Substitutions in a minibinder against a mycobacterial phosphatase domain

The target is a phosphotyrosine protein phosphatase I domain-containing protein from Mycobacteriaceae.

Target sequence: MHVLFVCTGNICRSPIAERLAVLFAERLQVPEFTASSAGTRALVGYPIHPDSVRVIESLGGDASDFSARRLSAKIASGADLILTMTREHCDVVLEKVPRQLSRTYTLAQAARLAAEFAPANITDLAALRPRVATDKRWDISDPIGQSPEFFTDVGGRIADLLPPIVELCRRSVS

Starting binder sequence: SKSLEEIANFFFDLAYFIAEREEETEDQEELLEYLKPLYEEIKREGKLKLTQEEMKEKFLEKLKDDPELQEFVRKFFQ

A model of the two together, with the target as the first chain:
């Protein structure tokens, strides 16, 4: 199971999601779970933003050994599930890789589908998509240029959305 | 004056906003490549060789065609 998280710079939001997803999957003992992240306009080669490092570590995640990378068709094609921070990011993924439509959701939409309908497998999400309309109010705000407290709030939002998704991933490989 | 932590965060903020441009100038591309080693210097050594005034002057020159980012730099270093 490989989950790809997408944001703009690949330094603030998607690294938090990646590293917390790995942490939560370890806690749930999901076998062979991996996660990665990429940016639609990535700061290629940059480490995770310092405020995002603090958020990851405060929640028990590992922020080390990271290098930002640009989203590509190859990266997107290799994922079983693609979770974007915003609707706009989702559009960019689908422009690059239309074939991944059934595997691409905003993080908030995927979390709601997983929590509300308790599907047995990640491949069931596509049929459920019409049940939950996306809403820009659910997009994960970009914390760049904001206070450390804002980064904490964004990280907390991401952390709250991940558990039903990781549980779905666990069920999908059982 | 700004702490090293504030300066390190500013390097990421500035780099992000440069990268967000659909078309960067050569000067902006050079600045983007320059900021990463400066961040690594802070992280590795806990200090910077450049003064804040030297950084401001260099950044404003590299952003001469981008008044919005120049103002962002000026506000940070005021």
């Amino acid at each position: 199971m490989h989950v790809l998280f997408v944001c703009t710079g690949n330094i603030c939001r998607s690294p938090i999601a990646e590293r917390l997803a790995v942490l939560f999957a370890e806690r749930l003992q999901v076998p062979e779970f991996t996660a990665s992240s990429a940016g639609t306009r990535a700061l290629v080669g940059y480490p995770i933003h310092p405020d995002s490092v603090r958020v990851i570590e405060s929640l028990g995640g590992d922020a080390s050994d990271f290098s930002a990378r640009r989203l590509s068709a190859k990266i997107a094609s290799g994922a079983d599930l693609i979770l974007t921070m915003t609707r706009e990011h989702c559009d960019v993924v689908l422009e690059k890789v239309p074939r991944q439509l059934s595997r691409t959701y905003t993080l908030a939409q995927a979390a709601r589908l997983a929590a509300e309908f308790a599907p047995a497998n990640i491949t069931d999400l596509a049929a459920l998509r019409p049940r939950v309309a996306t809403d820009k109010r659910w997009d994960i705000s970009d914390p760049i240029g904001q206070s450390p407290e804002f980064f904490t709030d964004v990280g907390g939002r991401i952390a709250d959305l991940l558990p039903p998704i990781v549980e779905l991933c666990r069920r999908s490989v059982s | 004056s700004k702490s090293l932590e504030e300066i390190a965060n500013f390097f990421f903020d500035l780099a992000y906003f440069i990268a967000e441009r659909e078309e960067e100038t050569e000067d902006q591309e050079e600045l983007l490549e320059y900021l990463k080693p400066l961040y690594e210097e802070i992280k590795r050594e806990g200090k910077l060789k450049l003064t804040q005034e030297e950084m401001k002057e260099k950044f404003l020159e590299k952003l001469k065609d981008d008044p919005e980012l120049q103002e962002f730099v000026r506000k940070f270093f005021q």

All structures and binding changes here come from computed predictions of each variant's interface, not from measurements.

The first candidate substitutes Y to H at position 16, in the binder's first helix. It is predicted to bind about as tightly as the starting design. Y16 rests against target T8, G9 and I144 and hydrogen bonds to target D142. The smaller histidine ring keeps the hydrogen bond and the I144 contact, which seems to be enough. The starting sequence remains the working design.

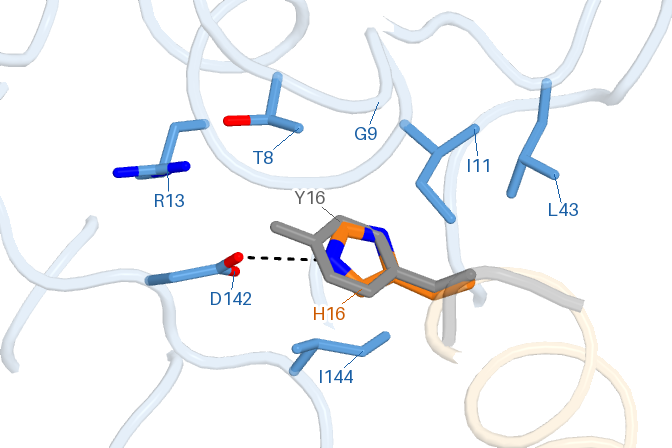
Y to H at position 16, with the old side chain in gray, the new one in orange, and target residues including T8, G9, D142 and I144 in blue. Here and below, any dashes link polar atoms that lie close in one sampled model; a bond that most other predictions lack is treated as absent in the text.

Y to F at position 16 appears inconsequential for predicted binding. Phenylalanine preserves the packing against target T8, G9 and I144 but has no hydroxyl to offer D142. That hydrogen bond therefore looks dispensable while a ring fills the site. The working design keeps Y16.

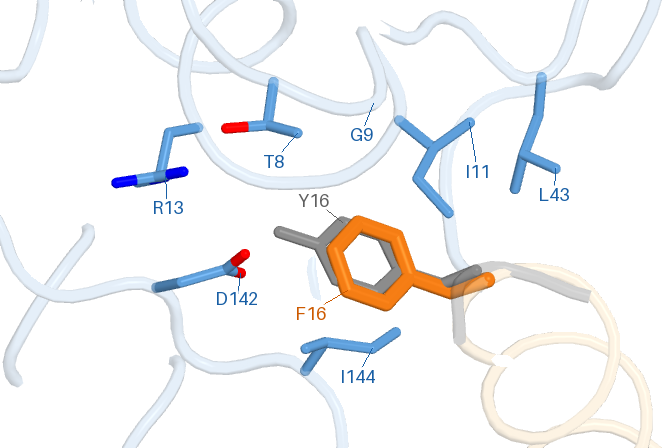
Y to F at position 16, with target T8, G9, D142 and I144.

When F to W at position 12, also in the first helix, is compared with the working design, the predicted advantage goes to the working design. F12 lies against target Y46, P47, H49 and P50. The tryptophan variant cannot be placed reliably on the target, so its contacts are unknown, but the larger ring may not fit.

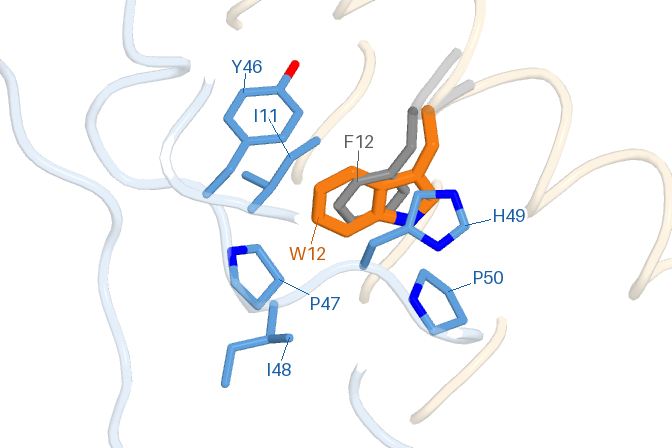
F to W at position 12, with target Y46, P47, H49 and P50.

Following L to I at position 32, in the binder's second helix, the complex is predicted to be far more stable. Both residues hydrogen bond to target Y46 through their backbone, but isoleucine also packs against it. Isoleucine branches closer to the backbone, which plausibly puts nonpolar surface where the tyrosine ring can reach it. This candidate becomes the working design.

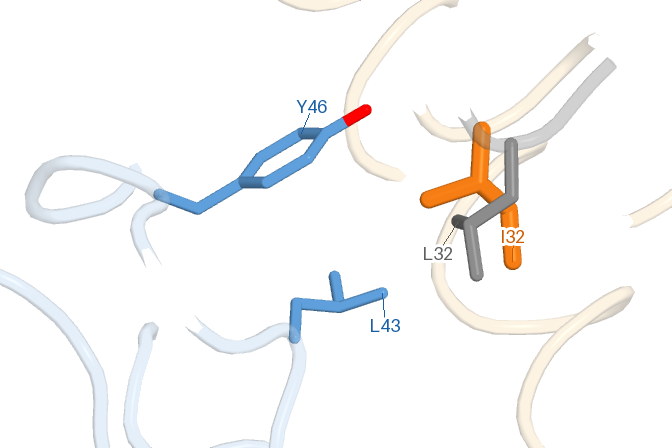
L to I at position 32, with target L43 and Y46.

With I32 in place, the outcome of F to W at position 12 is a large predicted loss of binding. Again no dependable arrangement of the complex emerges. Better packing nearby evidently does not make up for replacing this phenylalanine, and F12 stays.

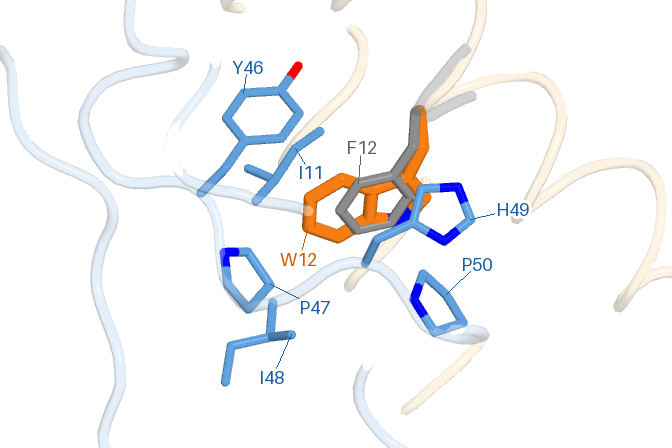
F to W at position 12 in the I32 binder, with target Y46, P47, H49 and P50.

The candidate with K to I at position 36, in the second helix, is expected to bind as tightly as the working design. Lysine touches target G45 and Y46 and hydrogen bonds to the G45 backbone. Isoleucine keeps only the Y46 packing, and binder N9 loses contact with target H49. The lost interactions seem to contribute little on balance, and K36 is retained.

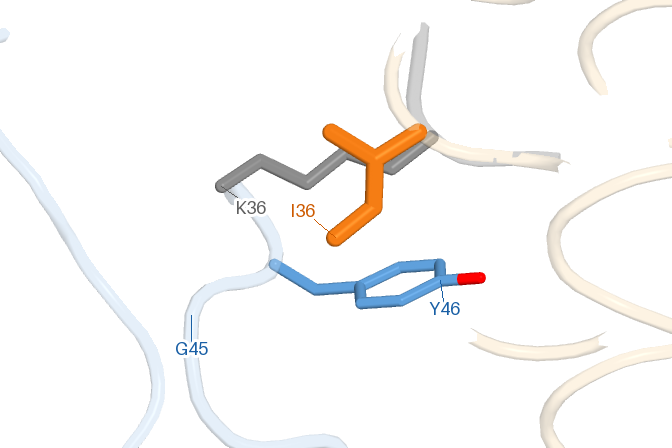
K to I at position 36, with target G45 and Y46.

F to A at position 12 appears highly detrimental to predicted binding. Alanine's methyl group reaches only target H49, giving up Y46, P47 and P50. Hydrogen bonds from binder N9, D13 and K36 to target D51, G145 and G45, respectively, also disappear. Taken with the tryptophan results, this suggests that F12 seats the binder and that its size suits the site.

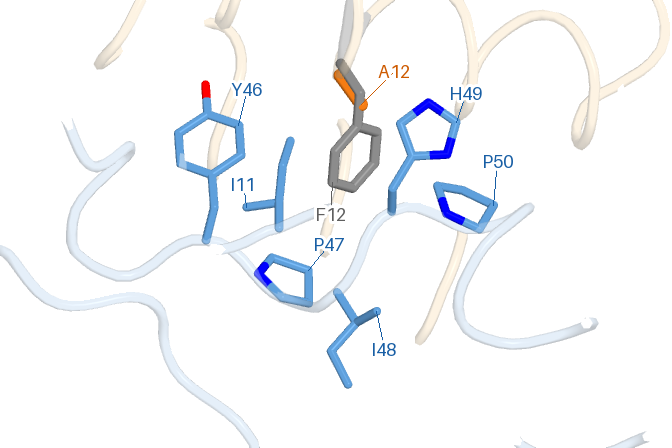
F to A at position 12, with target Y46, P47, H49 and P50.

Between Y to N at position 16 and the working design, the prediction strongly favors the working design. The variant yields no trustworthy bound structure to inspect. Since histidine and phenylalanine are tolerated, a reasonable inference is that a short polar amide cannot replace a flat ring against this part of the target.

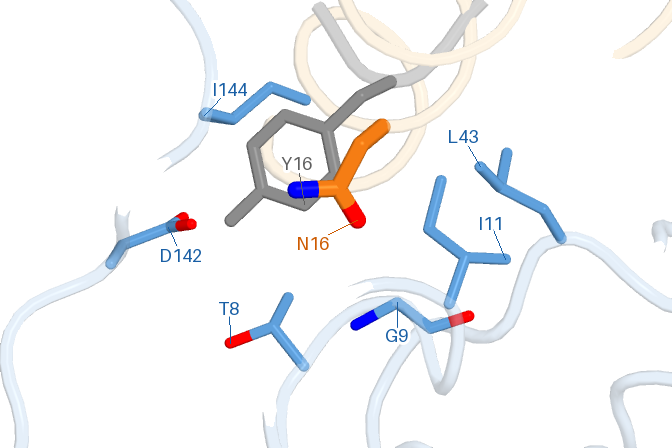
Y to N at position 16, with target T8, G9, D142 and I144.

Following E to Q at position 20, at the end of the first helix, the modelled complex is more stable. Glutamate only grazes target R41, whereas glutamine packs against it. Elsewhere, binder K36 gains a backbone hydrogen bond to target Y46, and binder N9 loses its packing against target H49. An acid might seem the natural partner for arginine, but E20 forms no salt bridge, and a neutral amide may sit more comfortably with target D142 nearby. Q20 joins the working design.

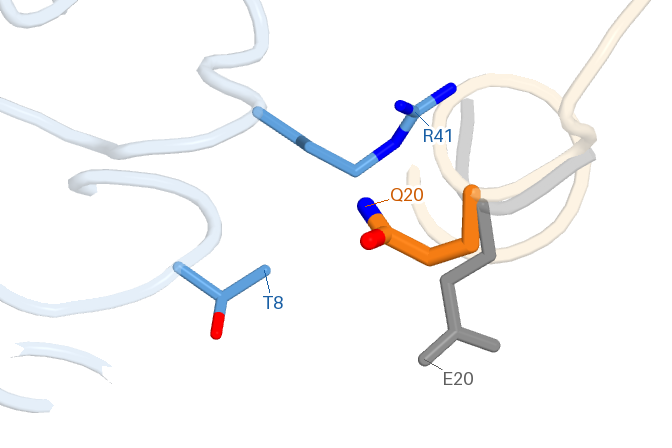
E to Q at position 20, with target T8 and R41.

The outcome of L to N at position 35, in the second helix, is a large loss of predicted binding. Either residue makes only glancing contact with target Y46, so the contacts do not explain it. Leucine may support the binder's own fold in a way that asparagine, polar and poorly suited to helices, cannot.

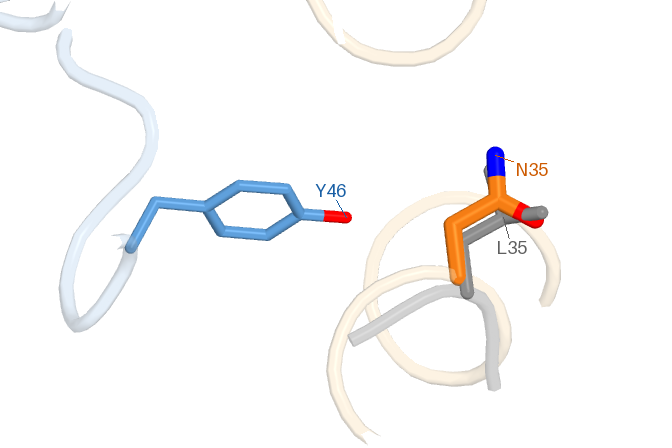
L to N at position 35, with target Y46.

The candidate with F to D at position 17, in the first helix, is predicted to bind about as tightly as the working design. Phenylalanine leans on target I144, while aspartate makes no consistent target contact. This packing seems expendable, perhaps because binder Y16 also covers I144. F17 stays.

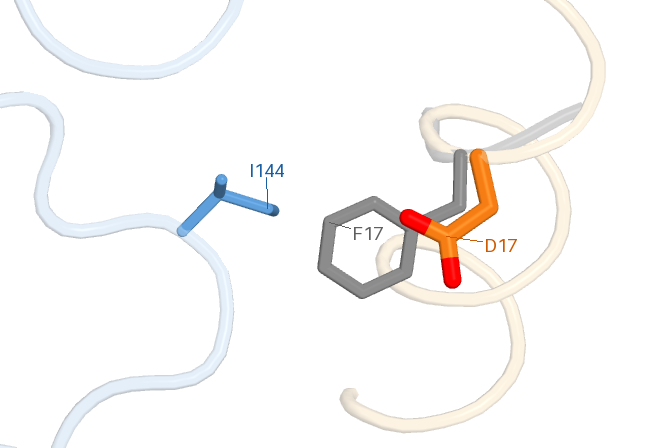
F to D at position 17, with target I144.

N to S at position 9, in the first helix, appears beneficial to predicted binding. In the working design, asparagine only brushes target H49, P50 and D51, whereas serine hydrogen bonds to D51. Further along, binder D13 gains a hydrogen bond to target H49, binder Y16 reaches target I11, and the binder's Q20 backbone bonds to target R41. The shorter side chain may let the whole helix settle more snugly. S9 is carried forward.

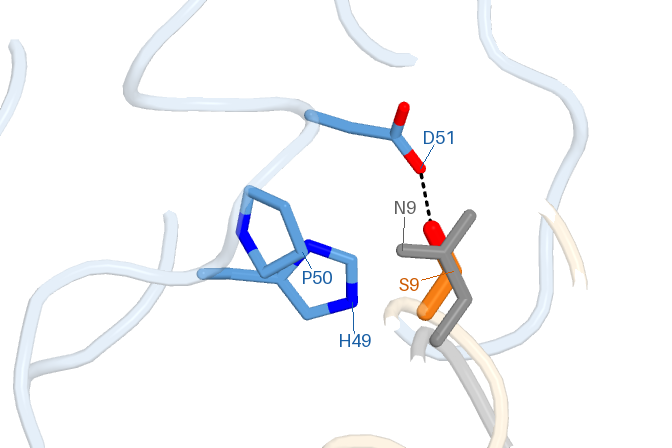
N to S at position 9, with target H49, P50 and D51.

Setting A to L at position 15, in the first helix, against the working design gives the working design a large predicted advantage. Alanine fits against target L43 and Y46, yet the bigger leucine hardly engages either. Backbone hydrogen bonds from binder R21 to target R41 and from binder I32 to target Y46 are lost too. The extra bulk probably pushes the surfaces out of register.

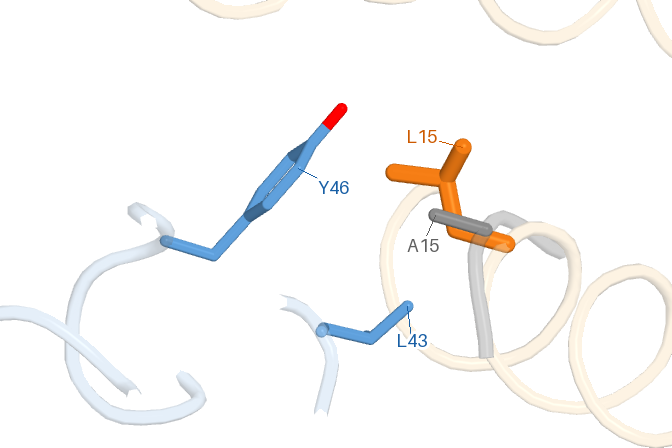
A to L at position 15, with target L43 and Y46.

Following D to L at position 13, in the first helix, the complex is predicted to be less stable. Aspartate touches target I144 and hydrogen bonds to target H49 and the G145 backbone. Leucine packs against I144 and G145 but cannot make those bonds, and the link from binder S9 to target D51 also goes. A salt bridge gained between binder E22 and target R41 apparently does not compensate.

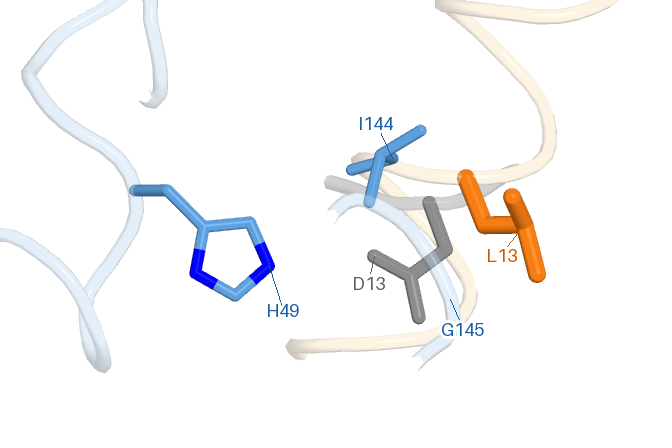
D to L at position 13, with target H49, I144 and G145.

The outcome of Y to N at position 16, now alongside S9 and Q20, is a predicted loss of binding. Asparagine touches target I11 and I144 but gives up T8, G9 and the bond to D142, while binder Q20 loses hydrogen bonding to target R41. Because phenylalanine also lacks the D142 bond without penalty, the missing ring is the likelier cause.

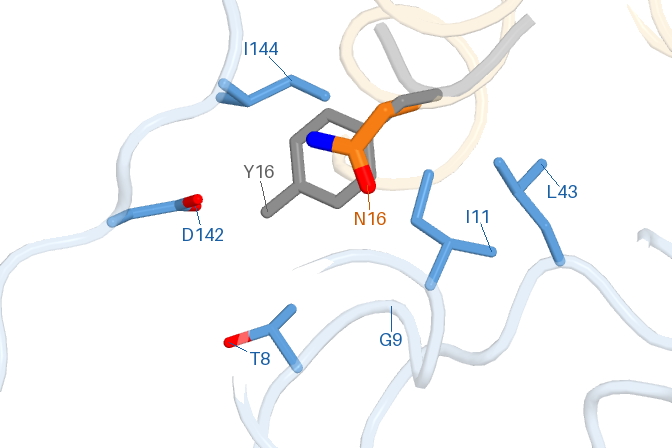
Y to N at position 16 in the binder carrying S9 and Q20, with target T8, G9, I11, D142 and I144.

The candidate with A to Y at position 15 is expected to bind far less tightly than the working design. Its placement is too uncertain to give contacts. As with leucine, the result suggests that the space beside target L43 and Y46 cannot take a large side chain.

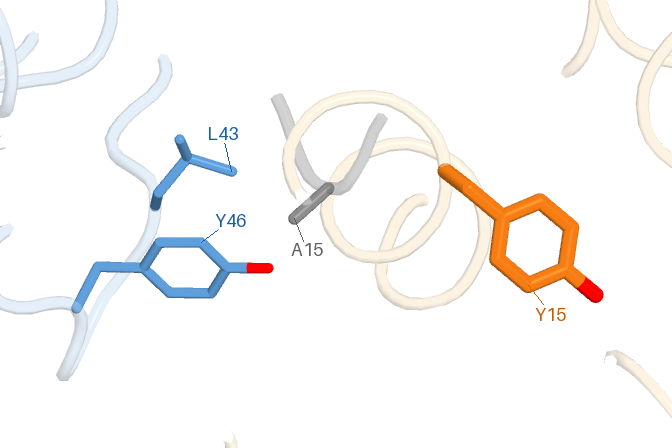
A to Y at position 15, with target L43 and Y46.

R to K at position 21, in the loop after the first helix, appears to leave predicted binding unchanged. Both residues hydrogen bond to target R41 through the binder's backbone, so exchanging one positive side chain for another presumably matters little. R21 is kept.

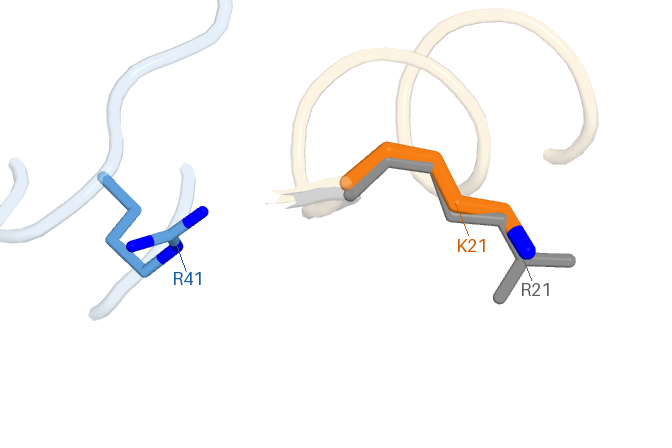
R to K at position 21, with target R41.

A to D at position 19, late in the first helix, ties with the working design in predicted binding. Alanine scarcely reaches target R41 and L43, while aspartate packs against L43 and bonds to R41 through its own backbone. However, binder D13 loses its packing against target I144, and binder Q20 loses a hydrogen bond to R41. The gains and losses may cancel, and A19 stays.

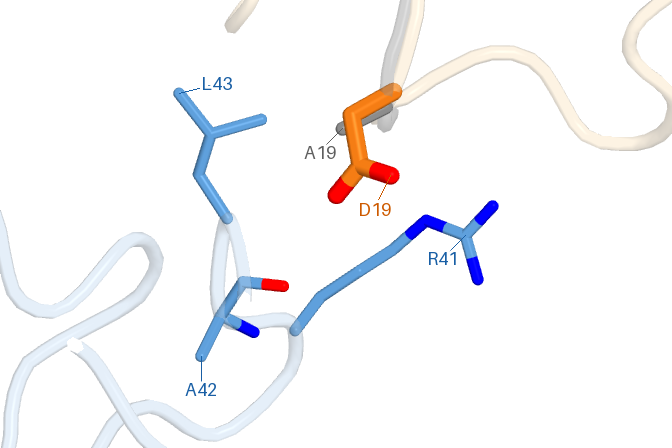
A to D at position 19, with target R41, A42 and L43.

The best design overall combines L to I at position 32, E to Q at position 20 and N to S at position 9. It is predicted to bind far better than the starting design, with a confidently modelled interface.

Final binder sequence: SKSLEEIASFFFDLAYFIAQREEETEDQEELIEYLKPLYEEIKREGKLKLTQEEMKEKFLEKLKDDPELQEFVRKFFQ

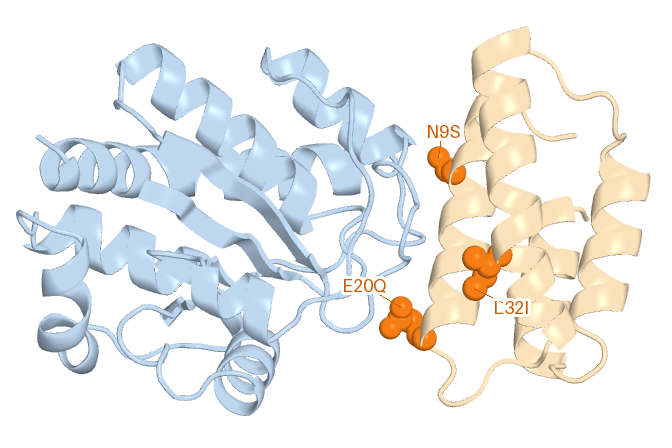
The whole final complex, with the target in pale blue, the binder in pale orange and the side chains that differ from the start as orange spheres.

Against this target, the predictions favor closely sized side chains that fit a surface made mostly of loops. On the binder's first helix, that means phenylalanine at position 12 against target Y46, P47, H49 and P50, a small alanine at 15 against target L43 and Y46, and an aromatic ring at 16 beside target I144. On the second helix, they favor isoleucine at 32 against target Y46 and keeping leucine at 35. Around this packing they prefer polar partners: serine at 9 for target D51, aspartate at 13 for target H49 and G145, and neutral glutamine at 20 for target R41.

Binder positions 17, 19, 21 and 36 each tolerate the substitution tried there. The predictions argue against enlarging or shrinking F12, adding bulk at 15, removing the ring at 16, trading the hydrogen bonds at 13 for nonpolar contact, and placing a polar residue such as asparagine at 35.